# Fitting a minibinder to a PD-(D/E)XK nuclease family protein

A surface that mixes nonpolar and charged side chains poses a chemical problem: a binder must shield the oily patches from water without stranding the charges beside them. The target here, a PD-(D/E)XK nuclease family protein from uncultured *Acetatifactor* sp., presented such a site to a three-helix minibinder of 67 residues.

Target sequence (possibly a single domain): MDNHEIENLLKTVCERRKKHMAQETPAYNILAAIGEERDEAHIHSKIIYFLLDRTYDEDGENDFLKFFLREIQIPEQYIGGPWRVCREQAFEEGRIDFVMESEKFCAAIEMKIDAGDGERQLERYDMFCRKKGKAYRIYYLTLNGSAPDRQSVGSMDRQRLFLISFRKEILDWLQRCMDTAREGSYRYT

Starting binder: DEDEYFKILKIMLEIVAPLAKKGKISKAEALKIMTDVVQDVMSSNGSDEKKRFVFRVIDKALESIEE

All structures and outcomes below were computed, so they are plausible predictions that remain unverified by measurement. Each variant was made from the best design so far.

## Variant 1: S43Y

Binder S43, in helix 2, only grazed target R38. Following S43Y, the complex showed unchanged predicted binding. The tyrosine found no lasting partner, which probably left its larger surface unused. It was not kept.

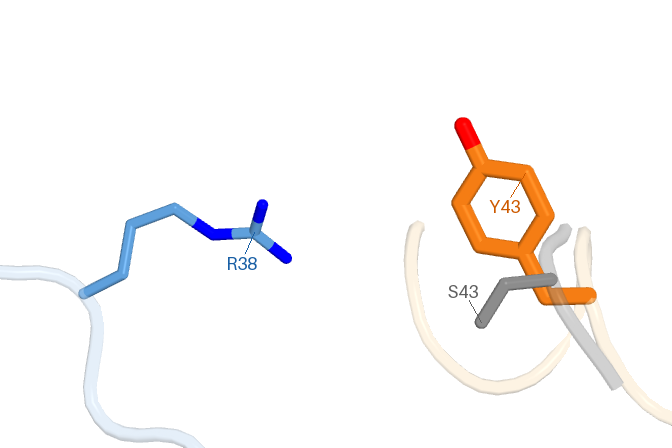
S43Y near target R38, with the old side chain in gray, the new one in orange and the target's residue in blue. Each close-up shows one of several predicted models, with close polar atoms joined by dashes; the text counts only contacts that most of the models share.

## Variant 2: I33L/D40E

In helix 2, binder I33 lay against target I47 and F50, and binder D40 against target I43. The predicted verdict on I33L/D40E was steady binding. Both replacements retained those partners, as might be expected when side-chain chemistry is conserved. Neither was adopted.

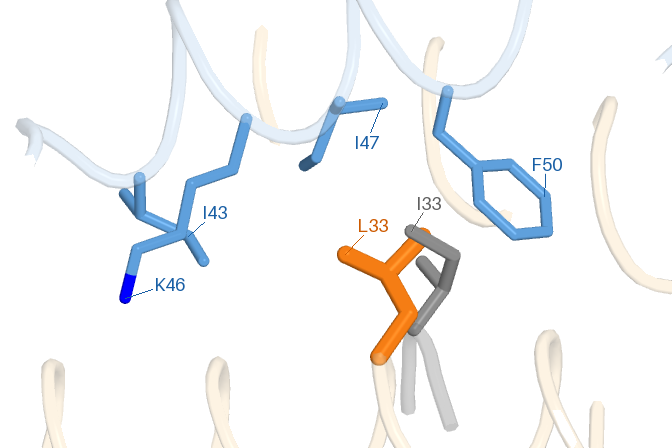
I33L with target I43, K46, I47 and F50.

## Variant 3: Y5L

Binder Y5, in helix 1, rested on target H44 and hydrogen-bonded to it through the backbone. Carrying Y5L, the modelled complex appeared more stable than the best design so far. Leucine preserved both interactions and also reached target L143 and F166, suggesting that a branched aliphatic group fitted this nonpolar patch better than a ring. Y5L was carried forward.

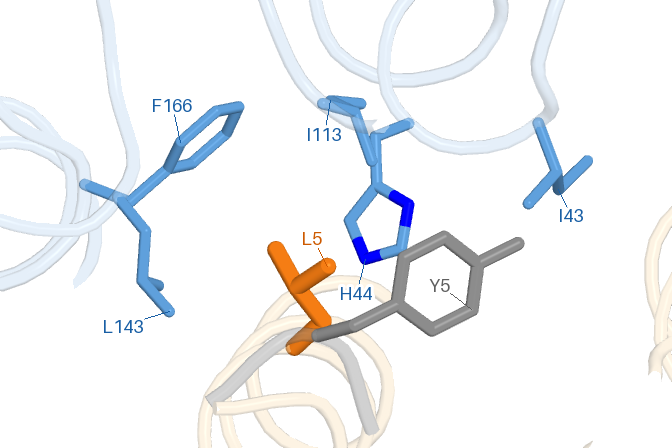
Y5L among target I43, H44, I113, L143 and F166.

## Variant 4: I11V/F55E

Binder I11, in helix 1, touched target L174 and M178, while F55, in helix 3, covered target M1, I6 and L9. When evaluated, I11V/F55E hurt predicted binding. Valine no longer reached M178, and glutamate exchanged the ring's nonpolar contacts for a position near the like charge of target E5. Lost packing and repulsion may both have contributed. The pair was discarded.

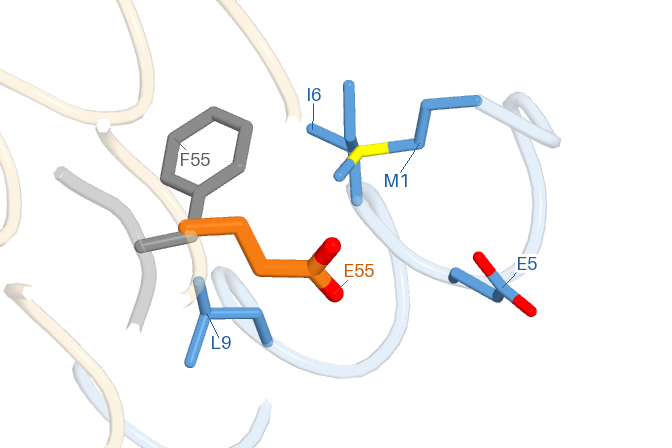
F55E with target M1, E5, I6 and L9.

## Variant 5: D1M/D36S

The binder's terminal D1 brushed target L143, and D36, in helix 2, made marginal contact with target I43 and K46. The computed outcome of D1M/D36S was an improvement in engagement. Methionine had no stable partner, but serine hydrogen-bonded to K46, and binder E4 gained a salt bridge to target R167. These polar pairings may explain the gain, although neither substitution was tested alone. Both were kept.

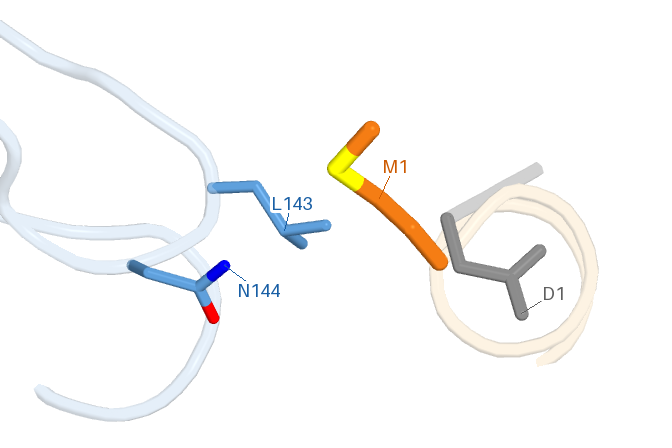
D1M near target L143 and N144.

## Variant 6: L19Q/I33Q

Binder L19, in helix 1, contacted target R54, F64 and A181, and binder I33 met target K46 and F50. With L19Q/I33Q present, the binder's hold was predicted to loosen greatly. Of these partners, the glutamines retained only F64 and F50, respectively. Polar amides were probably poor replacements for hydrocarbon beside those rings, and the variant was dropped.

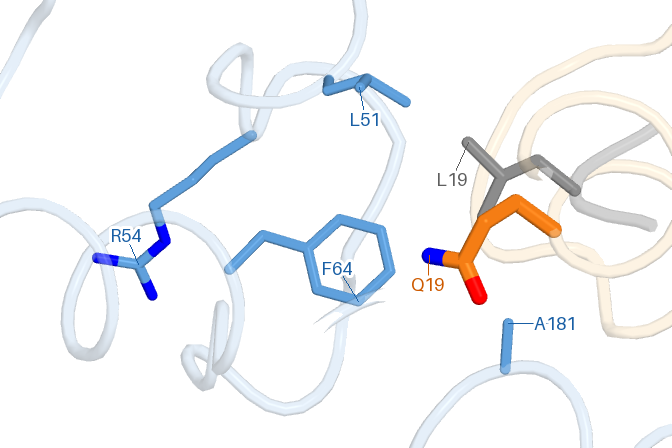
L19Q with target L51, R54, F64 and A181.

## Variant 7: I15L/D48N

Binder I15, in helix 1, sat among target L51, F64, L174 and M178, while D48, in helix 3, hydrogen-bonded to the backbone of target M1. Following I15L/D48N, the complex showed severely impaired predicted binding. Leucine traded target L174 for C177, asparagine lost the hydrogen bond, and other helix 1 contacts disappeared. Either altered branching or the lost bond could have been responsible. Neither substitution was retained.

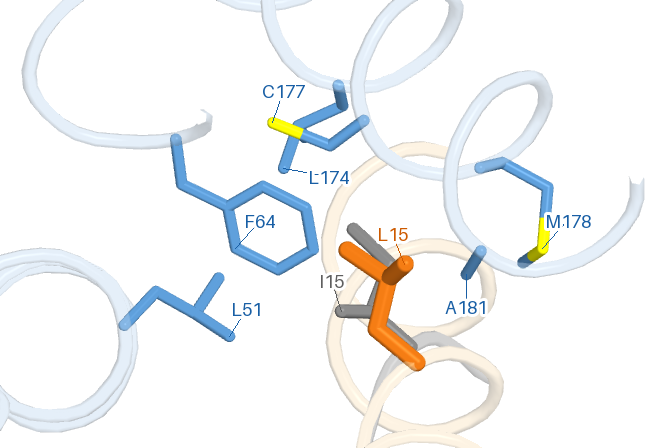
I15L among target L51, F64, L174, C177, M178 and A181.

## Variant 8: P18E/I25E

Binder P18, in helix 1, touched target A181 and R182, and I25, in the following loop, touched target F50 and R54. The predicted verdict on P18E/I25E was improved binding. Binder E18 added contact with target M178, while E25 stayed against F50 and formed a salt bridge with R54. Charge pairing may have helped, as may removing a proline from a helix. Both were carried forward.

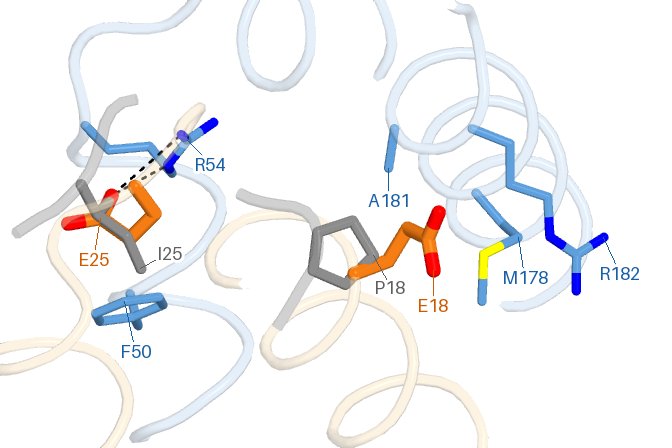
P18E/I25E with target F50, R54, M178, A181 and R182.

## Variant 9: A28N

Binder A28, early in helix 2, nestled against target H20 and M21. Carrying A28N, the modelled complex appeared less stable than the best design so far. Asparagine made no persistent contact, and binder L19 and K24 lost interactions with target R54. The larger, polar group apparently could not occupy the methyl's place, so alanine stayed.

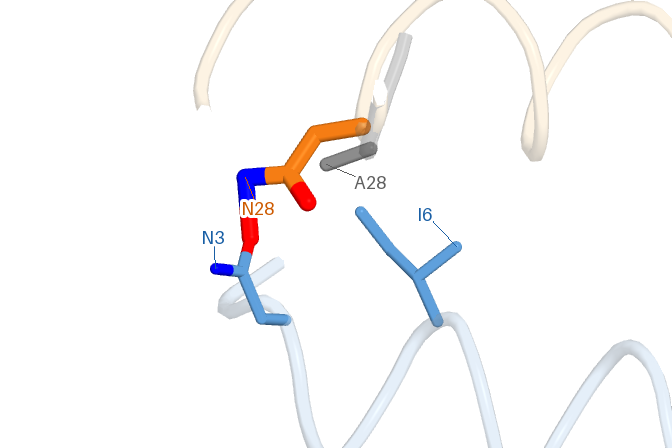
A28N with target N3 and I6, the old binder superimposed on the new pose.

## Variant 10: L5F/L19I

Binder L5 lay against target I113, L143 and F166, and binder L19 against target R54, F64 and A181. On evaluation, L5F/L19I hurt computed binding. Phenylalanine retained its neighbours, but isoleucine touched only target F50 and F64. The binder shifted, and its K22 and K24 lost hydrogen bonds. Both positions remained nonpolar, so shape was the likelier problem. The pair was set aside.

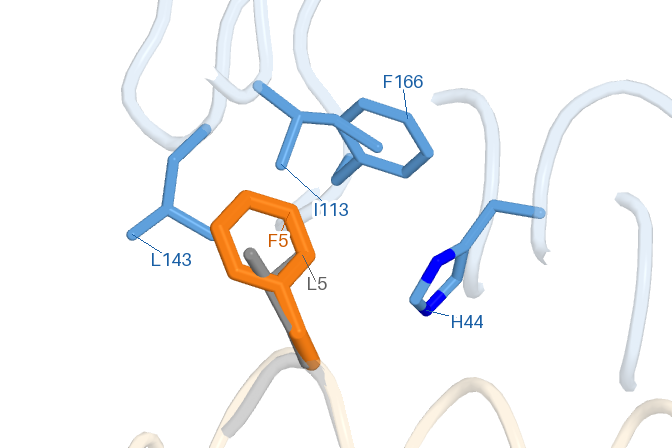
L5F with target H44, I113, L143 and F166, the old binder overlaid on the new pose.

## Variant 11: L9I/R52Q

Binder L9, in helix 1, contacted target I43 and H44, and R52, in helix 3, leaned on target M1. The predicted outcome of L9I/R52Q was better engagement. Isoleucine kept the same partners, glutamine added a hydrogen bond to the backbone of target M1, and binder M12 reached target L51. The new bond or subtly improved packing could account for the result. Both substitutions were kept.

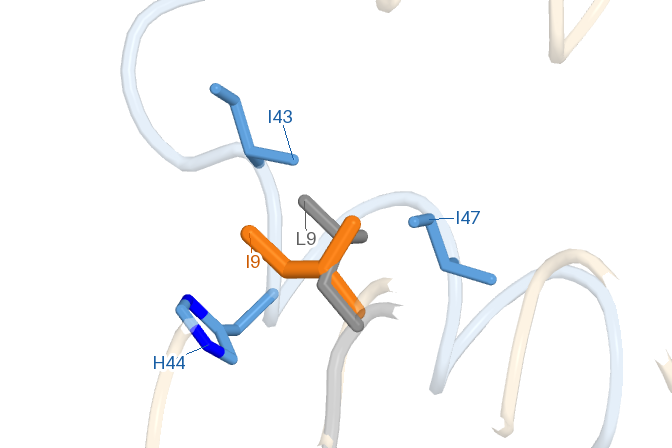
L9I with target I43, H44 and I47.

## Variant 12: E29S/A30L

In helix 2, binder E29 hydrogen-bonded to target Y28 and touched target F50, which binder A30 only skimmed. With E29S/A30L present, the hold was expected to loosen sharply. Serine retained F50 but lost Y28, leucine found no steady partner, and binder S26 and K27 lost their hydrogen bonds to target E24. Disruption of this polar network was a plausible cause. The variant was rejected.

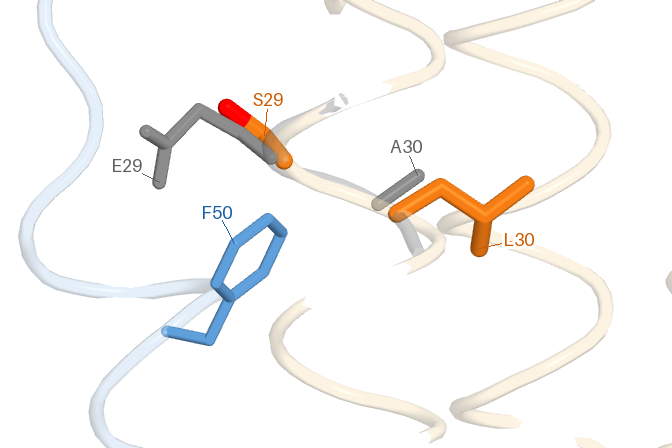
E29S/A30L near target F50, the old binder superimposed on the new pose.

## Variant 13: E63Y

Binder E63, in helix 3, scarcely reached target R16. Following E63Y, the complex showed unchanged modelled binding. Tyrosine was equally marginal against R16, suggesting a peripheral position, and was not adopted.

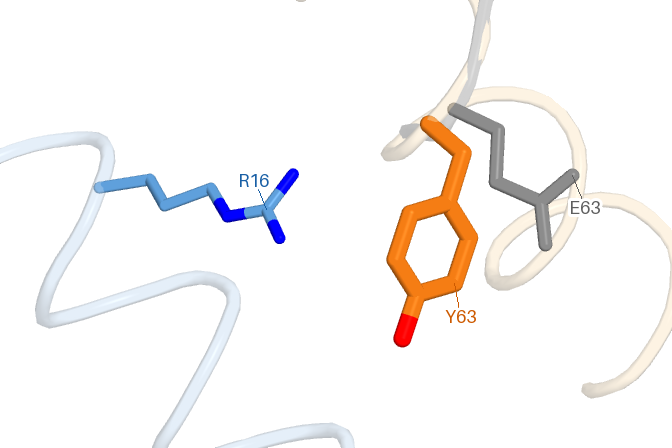
E63Y near target R16.

## Variant 14: L13F/L31P

Binder L13, in helix 1, touched target I47, while L31, in helix 2, lay across target V13, R16 and R17. The predicted verdict on L13F/L31P was much worse binding. Phenylalanine still met I47, but the binder moved, placing proline against target M1 and L9. Proline lacks a backbone amide hydrogen and may have distorted the helix, though its effect was not isolated. Both were discarded.

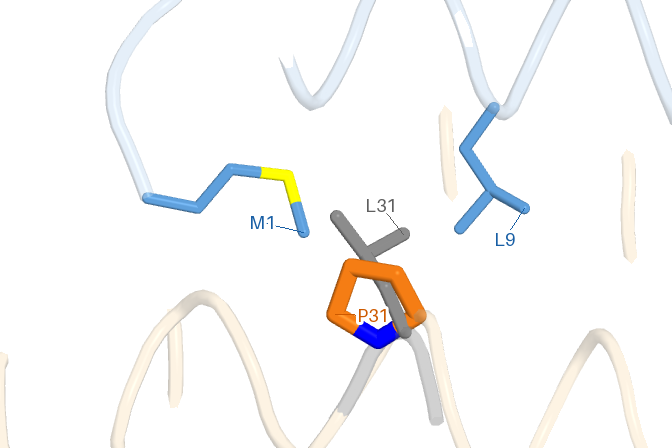
L31P with target M1 and L9, the old binder overlaid on the new pose.

## Variant 15: Q52H/L62V

In helix 3, binder Q52 hydrogen-bonded to target M1, while binder L62 touched target V13 and made a backbone hydrogen bond to target R16. Carrying Q52H/L62V, the modelled complex appeared about as stable as the best design so far. Histidine preserved the bond to M1, and valine kept V13 while contacting R16 without the hydrogen bond. The exchanges seemed roughly equivalent and were not retained.

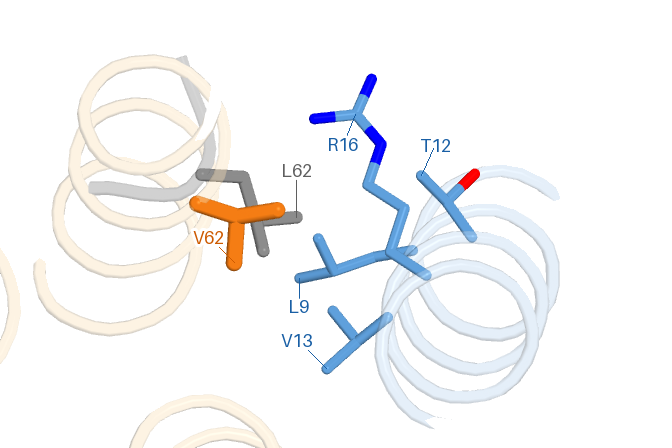
L62V with target L9, T12, V13 and R16.

## Variant 16: K22N/I58M

Binder K22, in helix 1, hydrogen-bonded to the backbone of target R182, and I58, in helix 3, touched target L9. When evaluated, K22N/I58M hurt predicted binding. Asparagine bonded instead to the backbone of target A181, methionine lacked a stable contact, and binder K24 lost its bonds to target A181 and E183. Losses in either region may have mattered, and neither substitution was kept.

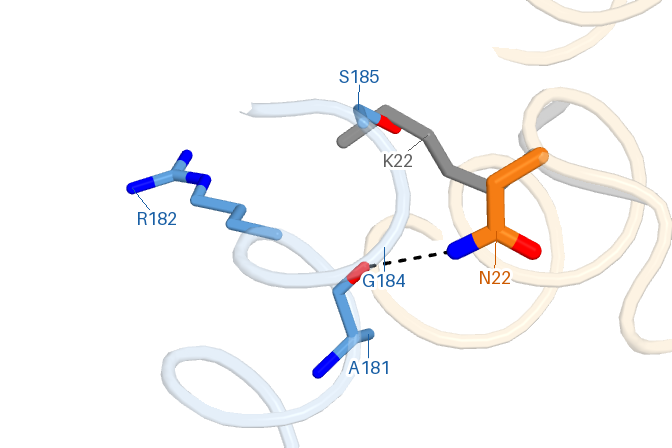
K22N with target A181, R182, G184 and S185.

## The design carrying D1M/Y5L/L9I/P18E/I25E/D36S/R52Q

Variant 11 was the best design overall. It was predicted to bind far better than the starting binder, and its interface was modelled with confidence.

Final sequence: MEDELFKIIKIMLEIVAELAKKGKESKAEALKIMTSVVQDVMSSNGSDEKKQFVFRVIDKALESIEE

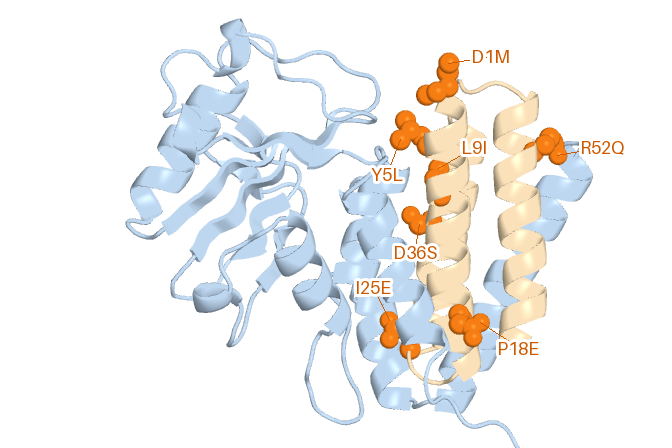
The final complex, with the target in pale blue, the binder in pale orange and side chains that differ from the start as orange spheres.

## What this target wants from a binder

The predictions favored a closely fitted nonpolar face on binder helix 1: L5, I8, I9, I11, M12, I15 and L19, covering a target surface that included H44, I47, F64, F166, L174 and M178. Binder L31, I33, F55 and I58 extended this packing along the other helices. The clearest preferences, each from a single substitution, were leucine over tyrosine at position 5 and alanine over asparagine at 28.

Around that core, the favored binder offered polar partners: E4 for target R167, E29 for target Y28, S36 for target K46, and K22, K24 and Q52 for the target backbone. Glutamates at binder positions 18 and 25 were favored together, although the salt bridge to target R54 did not persist in the final model. Tyrosine at binder position 43 or 63 added nothing evident.

The predictions disfavored variants that put polar groups at binder positions 19, 33 or 55, proline at 31, or shorter side chains at 22 or 29. Even the isomer exchanges I15L and L19I appeared in poorer variants. Each of these warnings came from paired substitutions, but together they argue for preserving side-chain shape as well as polarity.